Reading a nanobody interface, mutation by mutation

The surface this nanobody covers belongs to a bacterial Fe-S metabolism associated domain-containing protein. Its helices and loops present hydrophobic side chains alongside arginines, serines and exposed backbone.

Target sequence: MSDIRNKMEELKNEFSIFDDPREKYIYLVDIAKKSPGVNPADQNDNNKVYGCTSQAWILCEEGSDKTYNFHTDSDAMIVKGLLFILQRLFNGHNKKEILSINGDNILKEIGLGDSISSQRTNGFGAAIHKIQNELVV

Starting nanobody: EVQLVESGGGLVQAGGSLRLSCAASGSISDALEVGWYRQAPGKQRVVVASIFVGGTIVYSNSVKGRFTISRDNAKNTVYLQMNSLKPEDTAVYYCWLDILGGLEYWGQGTQVTVSS

The predicted pose of the binder on its target:
């Protein structure tokens, strides 16, 4: 399985096709359309991401091999796209691998750092903090 | 730098209609996203409808089929046509736009109250 750094490089390559920030934004919407989301029953307070300007949820499932699989959703399409990227990056990894990632750098490293508003980047950070805090517990 | 002013809110009976307008002080033609959020008393602000660069339009499930978002770039104005209003639609409605991936602007909001 690719490490998280390899997945980040793959995403960077996907976004590098576009010179225009507007095209990167359109691609992010296309990513969001591919997300299956989260069943309404799992859109509850335990799974909710606080600190976002929109509603967002992350469902965390631990496998028998101590790897994690996340399911994500949001009522805002851009946030849904960002969370699906986060889901792609962390799925199939163990606690140590996920906790080793500095969430503050992810968007910049995949080529979206200047394409997404500060409120959306703060919401993305809140989602990463929720994941990492739950794994420490 | 860009100011957004919402109008068209008010009191309306269930089943009725309202049209919200959002006048921007600057051009909206290059916006990455324009849209409407709403906040009911004691609730989190939530998305209602958005128009994205590239032309995609998205509605929340609770308003789909009843609300229509549109824009007039020549007037720098975004609209929300709200039909078949329900008491659950009662909220402060905020216009919102995202320009150039780092410049977000919010209006002060307009109250919509739907009585049963």
């Amino acid at each position: 399985m690719s490490d998280i750094r390899n997945k980040m490089e793959e995403l960077k390559n996907e976004f590098s096709i576009f010179d225009d920030p507007r095209e990167k934004y359109i691609y992010l919407v296309d990513i969001a359309k591919k997300s299956p989301g989260v069943n309404p029953a799992d859109q509850n307070d335990n799974n909710k991401v606080y600190g976002c300007t929109s509603q967002a949820w992350i469902l965390c499932e631990e496998g028998s091999d101590k790897t994690y699989n996340f399911h994500t959703d949001s009522d805002a399409m851009i946030v849904k796209g960002l969370l699906f990227i986060l889901q792609r990056l962390f799925n199939g990894h163990n606690k140590k691998e996920i906790l080793s990632i500095n969430g503050d750098n992810i968007l910049k490293e995949i080529g979206l750092g200047d394409s997404i508003s500060s409120q959306r980047t703060n919401g993305f950070g809140a989602a990463i903090h929720k994941i990492q805090n739950e794994l420490v517990v | 730098e860009v100011q957004l002013v919402e109008s068209g809110g008010g009191l309306v009976q269930a089943g009725g209609s309202l049209r919200l307008s959002c006048a921007a002080s600057g051009s909206i033609s290059d916006a990455l996203e324009v849209g409407w959020y709403r906040q009911a008393p004691g609730k989190q602000r939530v998305v209602v409808a958005s128009i994205f660069v590239g032309g995609t339009i998205v509605y929340s499930n609770s308003v789909k089929g009843r609300f229509t978002i549109s824009r007039d770039n020549a007037k720098n104005t975004v609209y929300l046509q709200m039909n078949s209003l329900k008491p659950e639609d009662t909220a402060v409605y905020y216009c919102w736009l995202d320009i150039l991936g780092g410049l977000e602007y919010w209006g002060q909001g307009t109250q919509v109250t739907v009585s049963s």

All structures and outcomes here are computed, not measured. Numbering runs sequentially along each chain, without an antibody scheme. Every mutation is in the binder, and each variant is compared with the parent sequence, the best design so far.

1. Is Leu32→Thr an upgrade? Prediction: No, a downgrade. In CDR1, Leu32 rests against target Arg22 and Tyr25. Threonine is shorter and more polar, so it may cover them poorly, but the variant has no reliable modelled placement to confirm this.

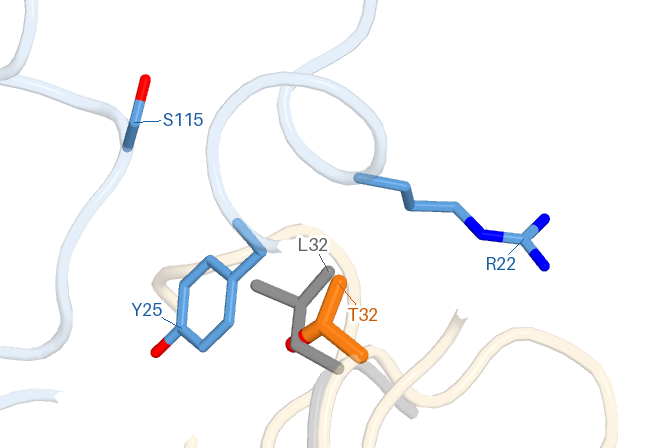
Leu32→Thr near target Arg22 and Tyr25, with the old side chain gray, the new one orange and target residues blue. Throughout, dashed lines are the polar contacts of just the one model drawn; the discussion ignores those that don't recur across predictions.

2. Is Asp98→Met harmful or helpful? Prediction: Helpful, apparently. This CDR3 position trades a hydrogen bond to target Tyr25 for close contact with Tyr25 and Ser117. A flexible, neutral side chain may be easier to bury than a charged one. Binder Val58 also reaches target Met77, while binder Trp106 loses its bond to target Gln119. Met98 is carried forward.

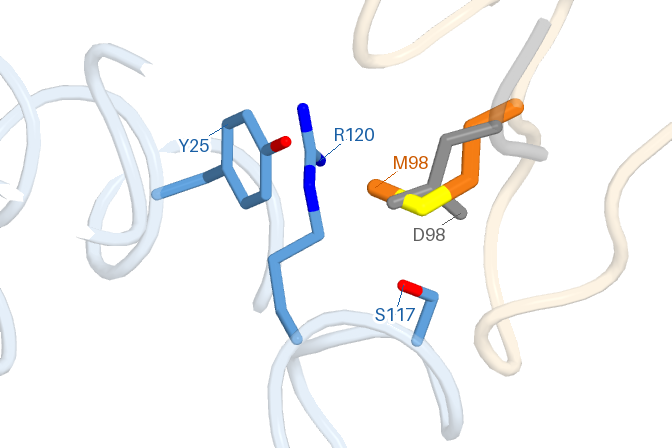
Asp98→Met with target Tyr25, Ser117 and Arg120.

3. How does Phe52→Leu compare with the parent sequence in affinity? Prediction: It falls short. In CDR2, Phe52 spans target Tyr25, Val29, Met77 and Ile78. Leucine keeps only Val29 and Met77, and the binder shifts position, suggesting that this hydrophobic patch needs the broader ring.

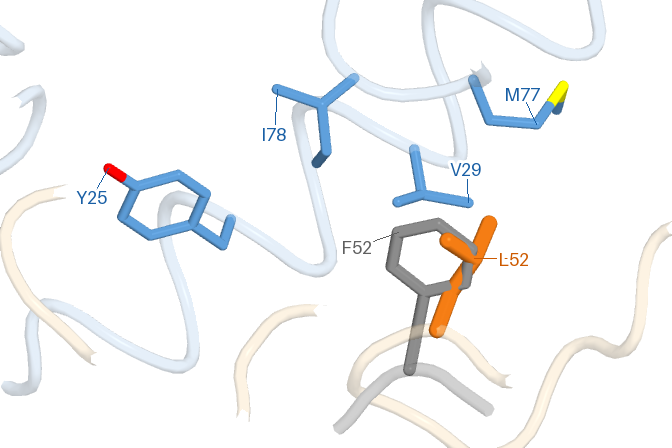
Phe52→Leu with target Tyr25, Val29, Met77 and Ile78.

4. Imagine a variant with Asp30→Ile, Gly102→Asn and Glu104→Leu: how does its affinity compare? Prediction: Lower than the parent's. Binder Ile30, in CDR1, finds no lasting partner. In CDR3, Asn102 bonds to the backbone of target Asp114, while Leu104 touches target Gln119 but cannot replace glutamate's hydrogen bond to target Ser117. That loss is a plausible cause, though it is not isolated.

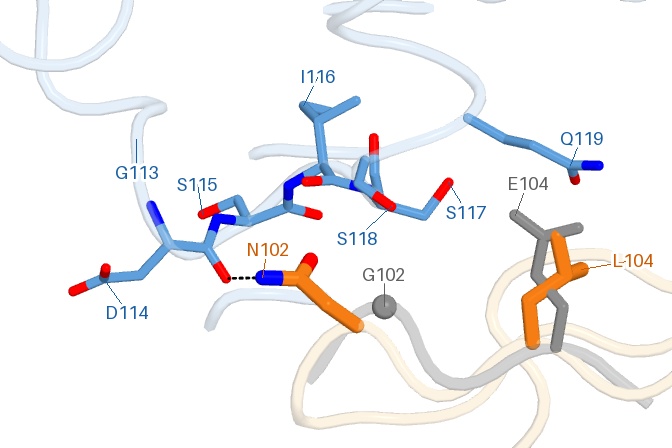
Gly102→Asn and Glu104→Leu along target Gly113 to Gln119.

5. Should we worry about Val53→Ile with Gly54→Asp, or welcome the pair? Prediction: Worry, as binding is expected to weaken. In CDR2, Ile53 keeps target Arg22 and Ile26 but loses Tyr25. Binder Asp54 meets target Ile26 and lies near the target's Asp30, so repulsion between like charges may contribute.

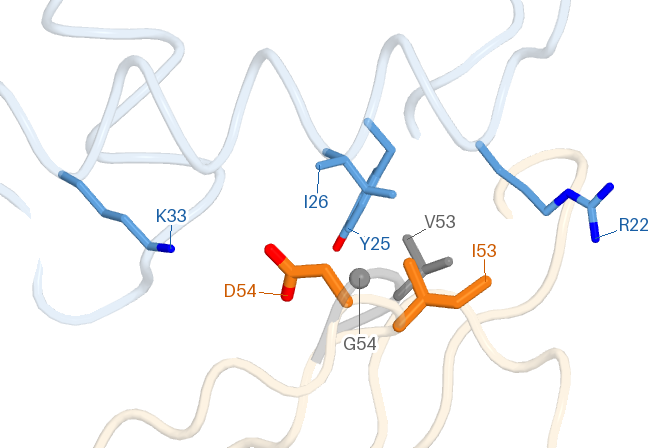
Val53→Ile and Gly54→Asp with target Arg22, Tyr25 and Ile26.

6. Are Trp96→Thr, Leu100→Phe and Gly102→Asn together an upgrade? Prediction: Yes, an upgrade. All lie in CDR3. Thr96 gives up contact with target Arg120, Phe100 keeps target Pro21, and Asn102 settles against target Ile116 and Ser117, which glycine only grazes. Framework Val47 also gains a backbone hydrogen bond to target Asp75. No single mutation can take the credit, and all three are carried forward.

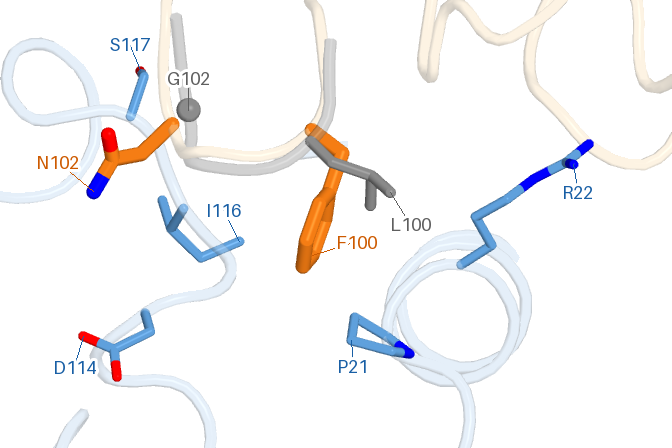
Gly102→Asn and Leu100→Phe with target Pro21, Ile116 and Ser117.

7. Is Glu104→Trp harmful or helpful? Prediction: Harmful, apparently. Tryptophan lies against target Gln119 and Arg120 but forfeits the hydrogen bond to target Ser117, and binder Val47 loses its new bond. This CDR3 position seems to benefit more from a polar partnership than from bulk.

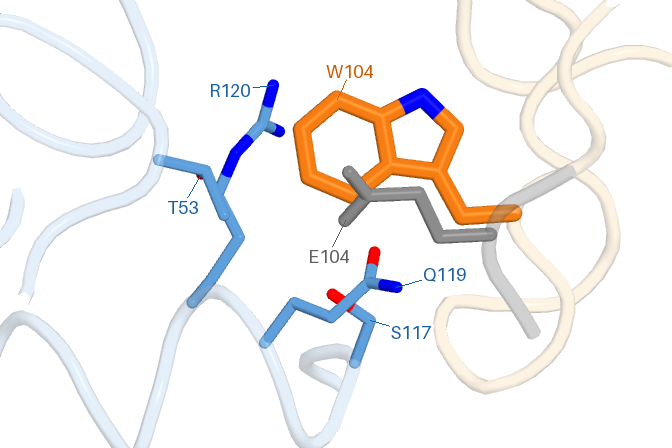
Glu104→Trp with target Ser117, Gln119 and Arg120.

8. How does a variant with Val53→Trp, Val58→Tyr and Phe100→Trp compare in affinity? Prediction: It falls far short of the parent sequence. In the parent, Val53 fits against target Arg22, Tyr25 and Ile26, Val58 against target Met77, and Phe100 against target Pro21. Enlarging all three may crowd CDR2 and CDR3, but no trustworthy binding geometry emerges to show it.

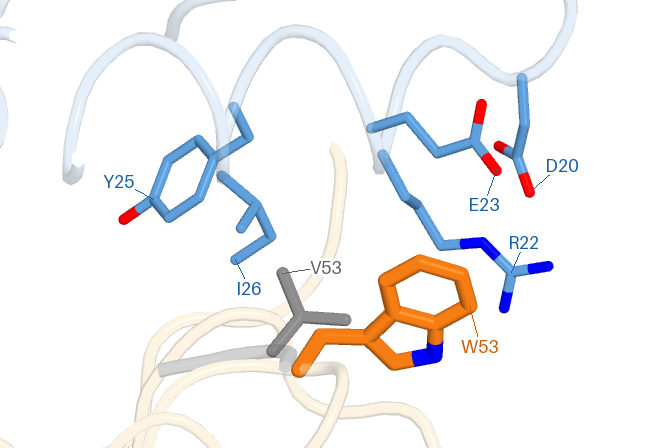
Val53→Trp with target Arg22, Tyr25 and Ile26.

9. Imagine changing only Val58→Asp: what happens to affinity? Prediction: It is higher than the parent's. This CDR2 residue touches target Met77 before and after. Elsewhere, binder Phe52 loses target Tyr25, and binder Val47 loses its bond to target Asp75 and its contact with Ala76. The contacts do not explain the gain. Asp58 is carried forward.

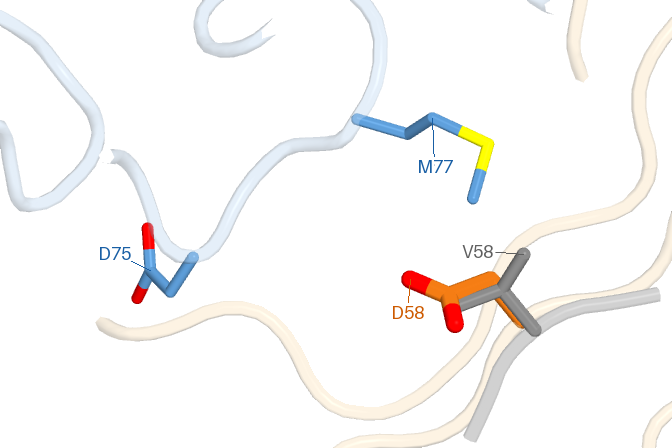
Val58→Asp with target Asp75 and Met77.

10. Is Phe52→His with Glu104→Gln cause for worry or for optimism? Prediction: Worry, as modelled binding is far weaker. His52 hydrogen-bonds to target Tyr25 and keeps Ile78, but leaves Val29 and Met77. Gln104 retains the bond to target Ser117, while framework Gln44 loses its bonds to target Lys48 and Ser54. A polar ring probably suits the hydrophobic patch poorly, though removing the charge at binder position 104 may also matter.

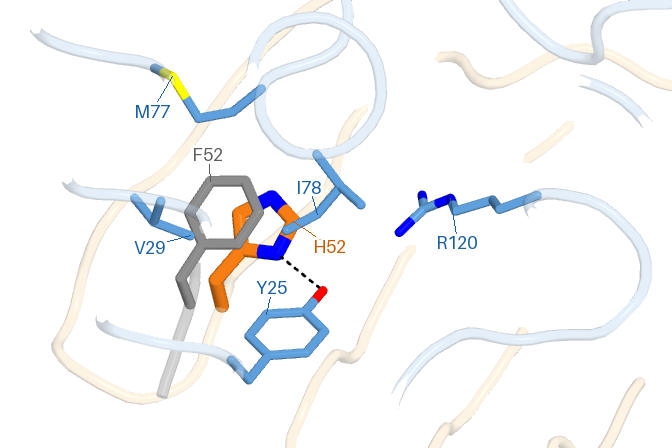
Phe52→His with target Tyr25, Val29, Met77 and Ile78.

11. Are Leu32→Asp, Asp58→Tyr and Asn102→Arg together an upgrade? Prediction: No, a large downgrade. In the parent sequence, Leu32 covers target Arg22 and Tyr25, Asp58 touches target Met77, and Asn102 now bonds to the target backbone at Gly113, Ser115 and Ile116. The variant cannot be placed reliably, so new charge or bulk in any of the three CDRs could be responsible.

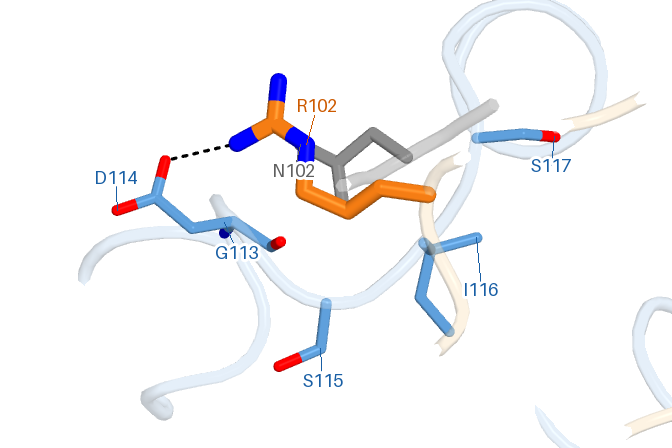
Asn102→Arg beside target Gly113 to Ser117.

12. Is Phe100→Leu with Asn102→Gly harmful or helpful? Prediction: Helpful, apparently. Phe100 has no persistent contact in this parent, whereas Leu100 reaches target Pro21 and Arg22. Gly102 exchanges asparagine's hydrogen bonds for a backbone-to-backbone bond with target Asp114, perhaps because glycine lets CDR3 bend more freely. Both mutations restore starting residues, and both are carried forward.

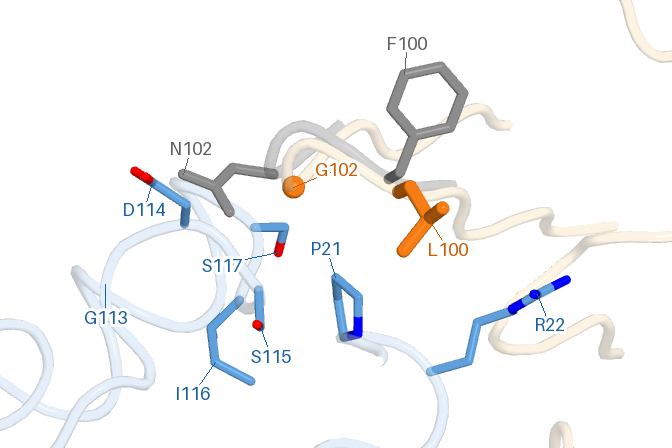
Asn102→Gly and Phe100→Leu with target Pro21, Arg22 and Asp114.

13. How does Thr96→Trp with Leu103→Lys compare with the parent sequence in affinity? Prediction: It falls short. Trp96 regains target Arg120, and binder position 103 makes no lasting contact either way. The bond from binder Gly102 to target Asp114 disappears, so either mutation may be disturbing the shape of CDR3.

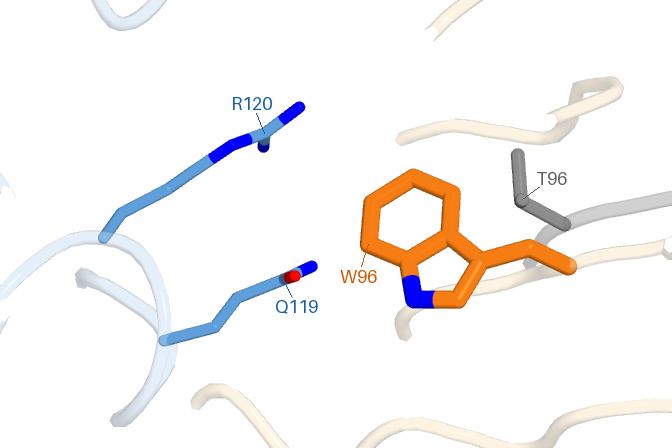
Thr96→Trp with target Gln119 and Arg120.

14. Imagine a variant with Phe52→Leu, Val53→Ile and Glu104→Asp: how does its affinity compare? Prediction: Lower than the parent's. Leu52 loses target Ile78, Ile53 keeps valine's partners, and Asp104 holds target Ser117 while adding a salt bridge to target Arg120. Binder Gly102 loses its backbone bond. The new charge pair apparently does not make up for the losses.

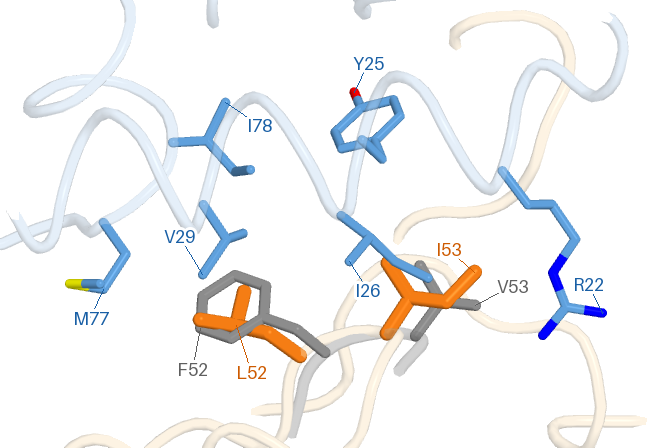
Phe52→Leu and Val53→Ile with target Tyr25, Ile26, Val29, Met77 and Ile78.

15. Should we worry about Phe52→Leu alone in this parent sequence, or welcome it? Prediction: Worry, as binding is expected to be far weaker. Leucine again keeps target Val29 and Met77 but misses Ile78, and binder Gly102 loses target Asp114. The drop exceeds that of variant 14, suggesting that one or both of the other mutations there soften it.

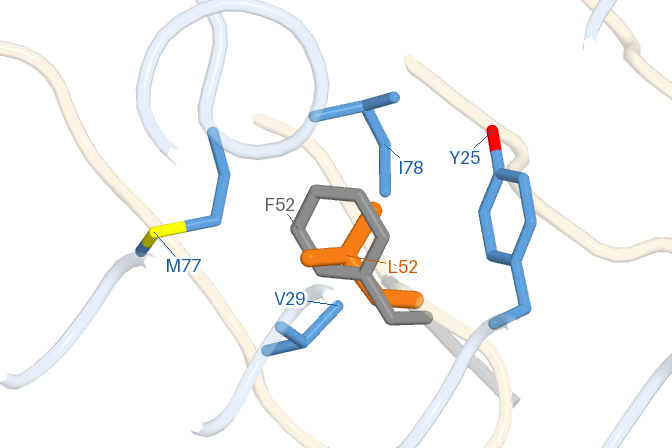
Phe52→Leu with target Tyr25, Val29, Met77 and Ile78.

The best design overall is variant 12, which differs from the start by Val58→Asp, Trp96→Thr and Asp98→Met. It is predicted to be far better than the starting nanobody, and its interface is modelled with confidence.

Final nanobody: EVQLVESGGGLVQAGGSLRLSCAASGSISDALEVGWYRQAPGKQRVVVASIFVGGTIDYSNSVKGRFTISRDNAKNTVYLQMNSLKPEDTAVYYCTLMILGGLEYWGQGTQVTVSS

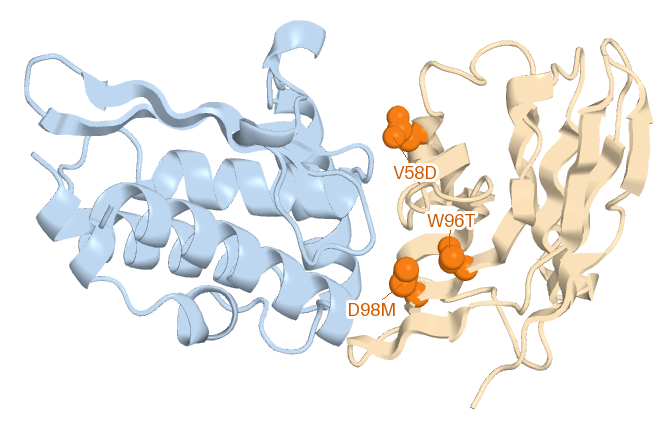
The final complex, with the target pale blue, the binder pale orange and side chains that differ from the start as orange spheres.

What does this target want from a binder? The predictions most clearly favor a broad, nonpolar ring at binder position 52, where phenylalanine covers target Val29, Met77 and Ile78. They also favor moderately sized aliphatic side chains, Leu32, Val53 and Leu100, against the target helix carrying Pro21, Arg22, Tyr25 and Ile26.

Around these, the favored design makes polar contacts: Glu104 bonds to target Ser117, and Gly102 to the backbone of target Asp114. Binder Asp30 and Glu33 form salt bridges with target Arg22 and Arg120, and binder Gln44 and Thr56 bond to target Lys48 and Lys33, though none of these four binder residues is tested alone. Met98 and Asp58 each help as single mutations, for reasons the final contacts leave unclear, while support for Thr96 comes only from combinations.

The predictions argue against leucine at binder position 52, threonine at 32 and hydrophobic replacements at 104. With less certainty, because the mutations come in groups, they also discourage histidine at 52, an acid at 54 near target Asp30, and enlarging several interface residues into bulky aromatics at once.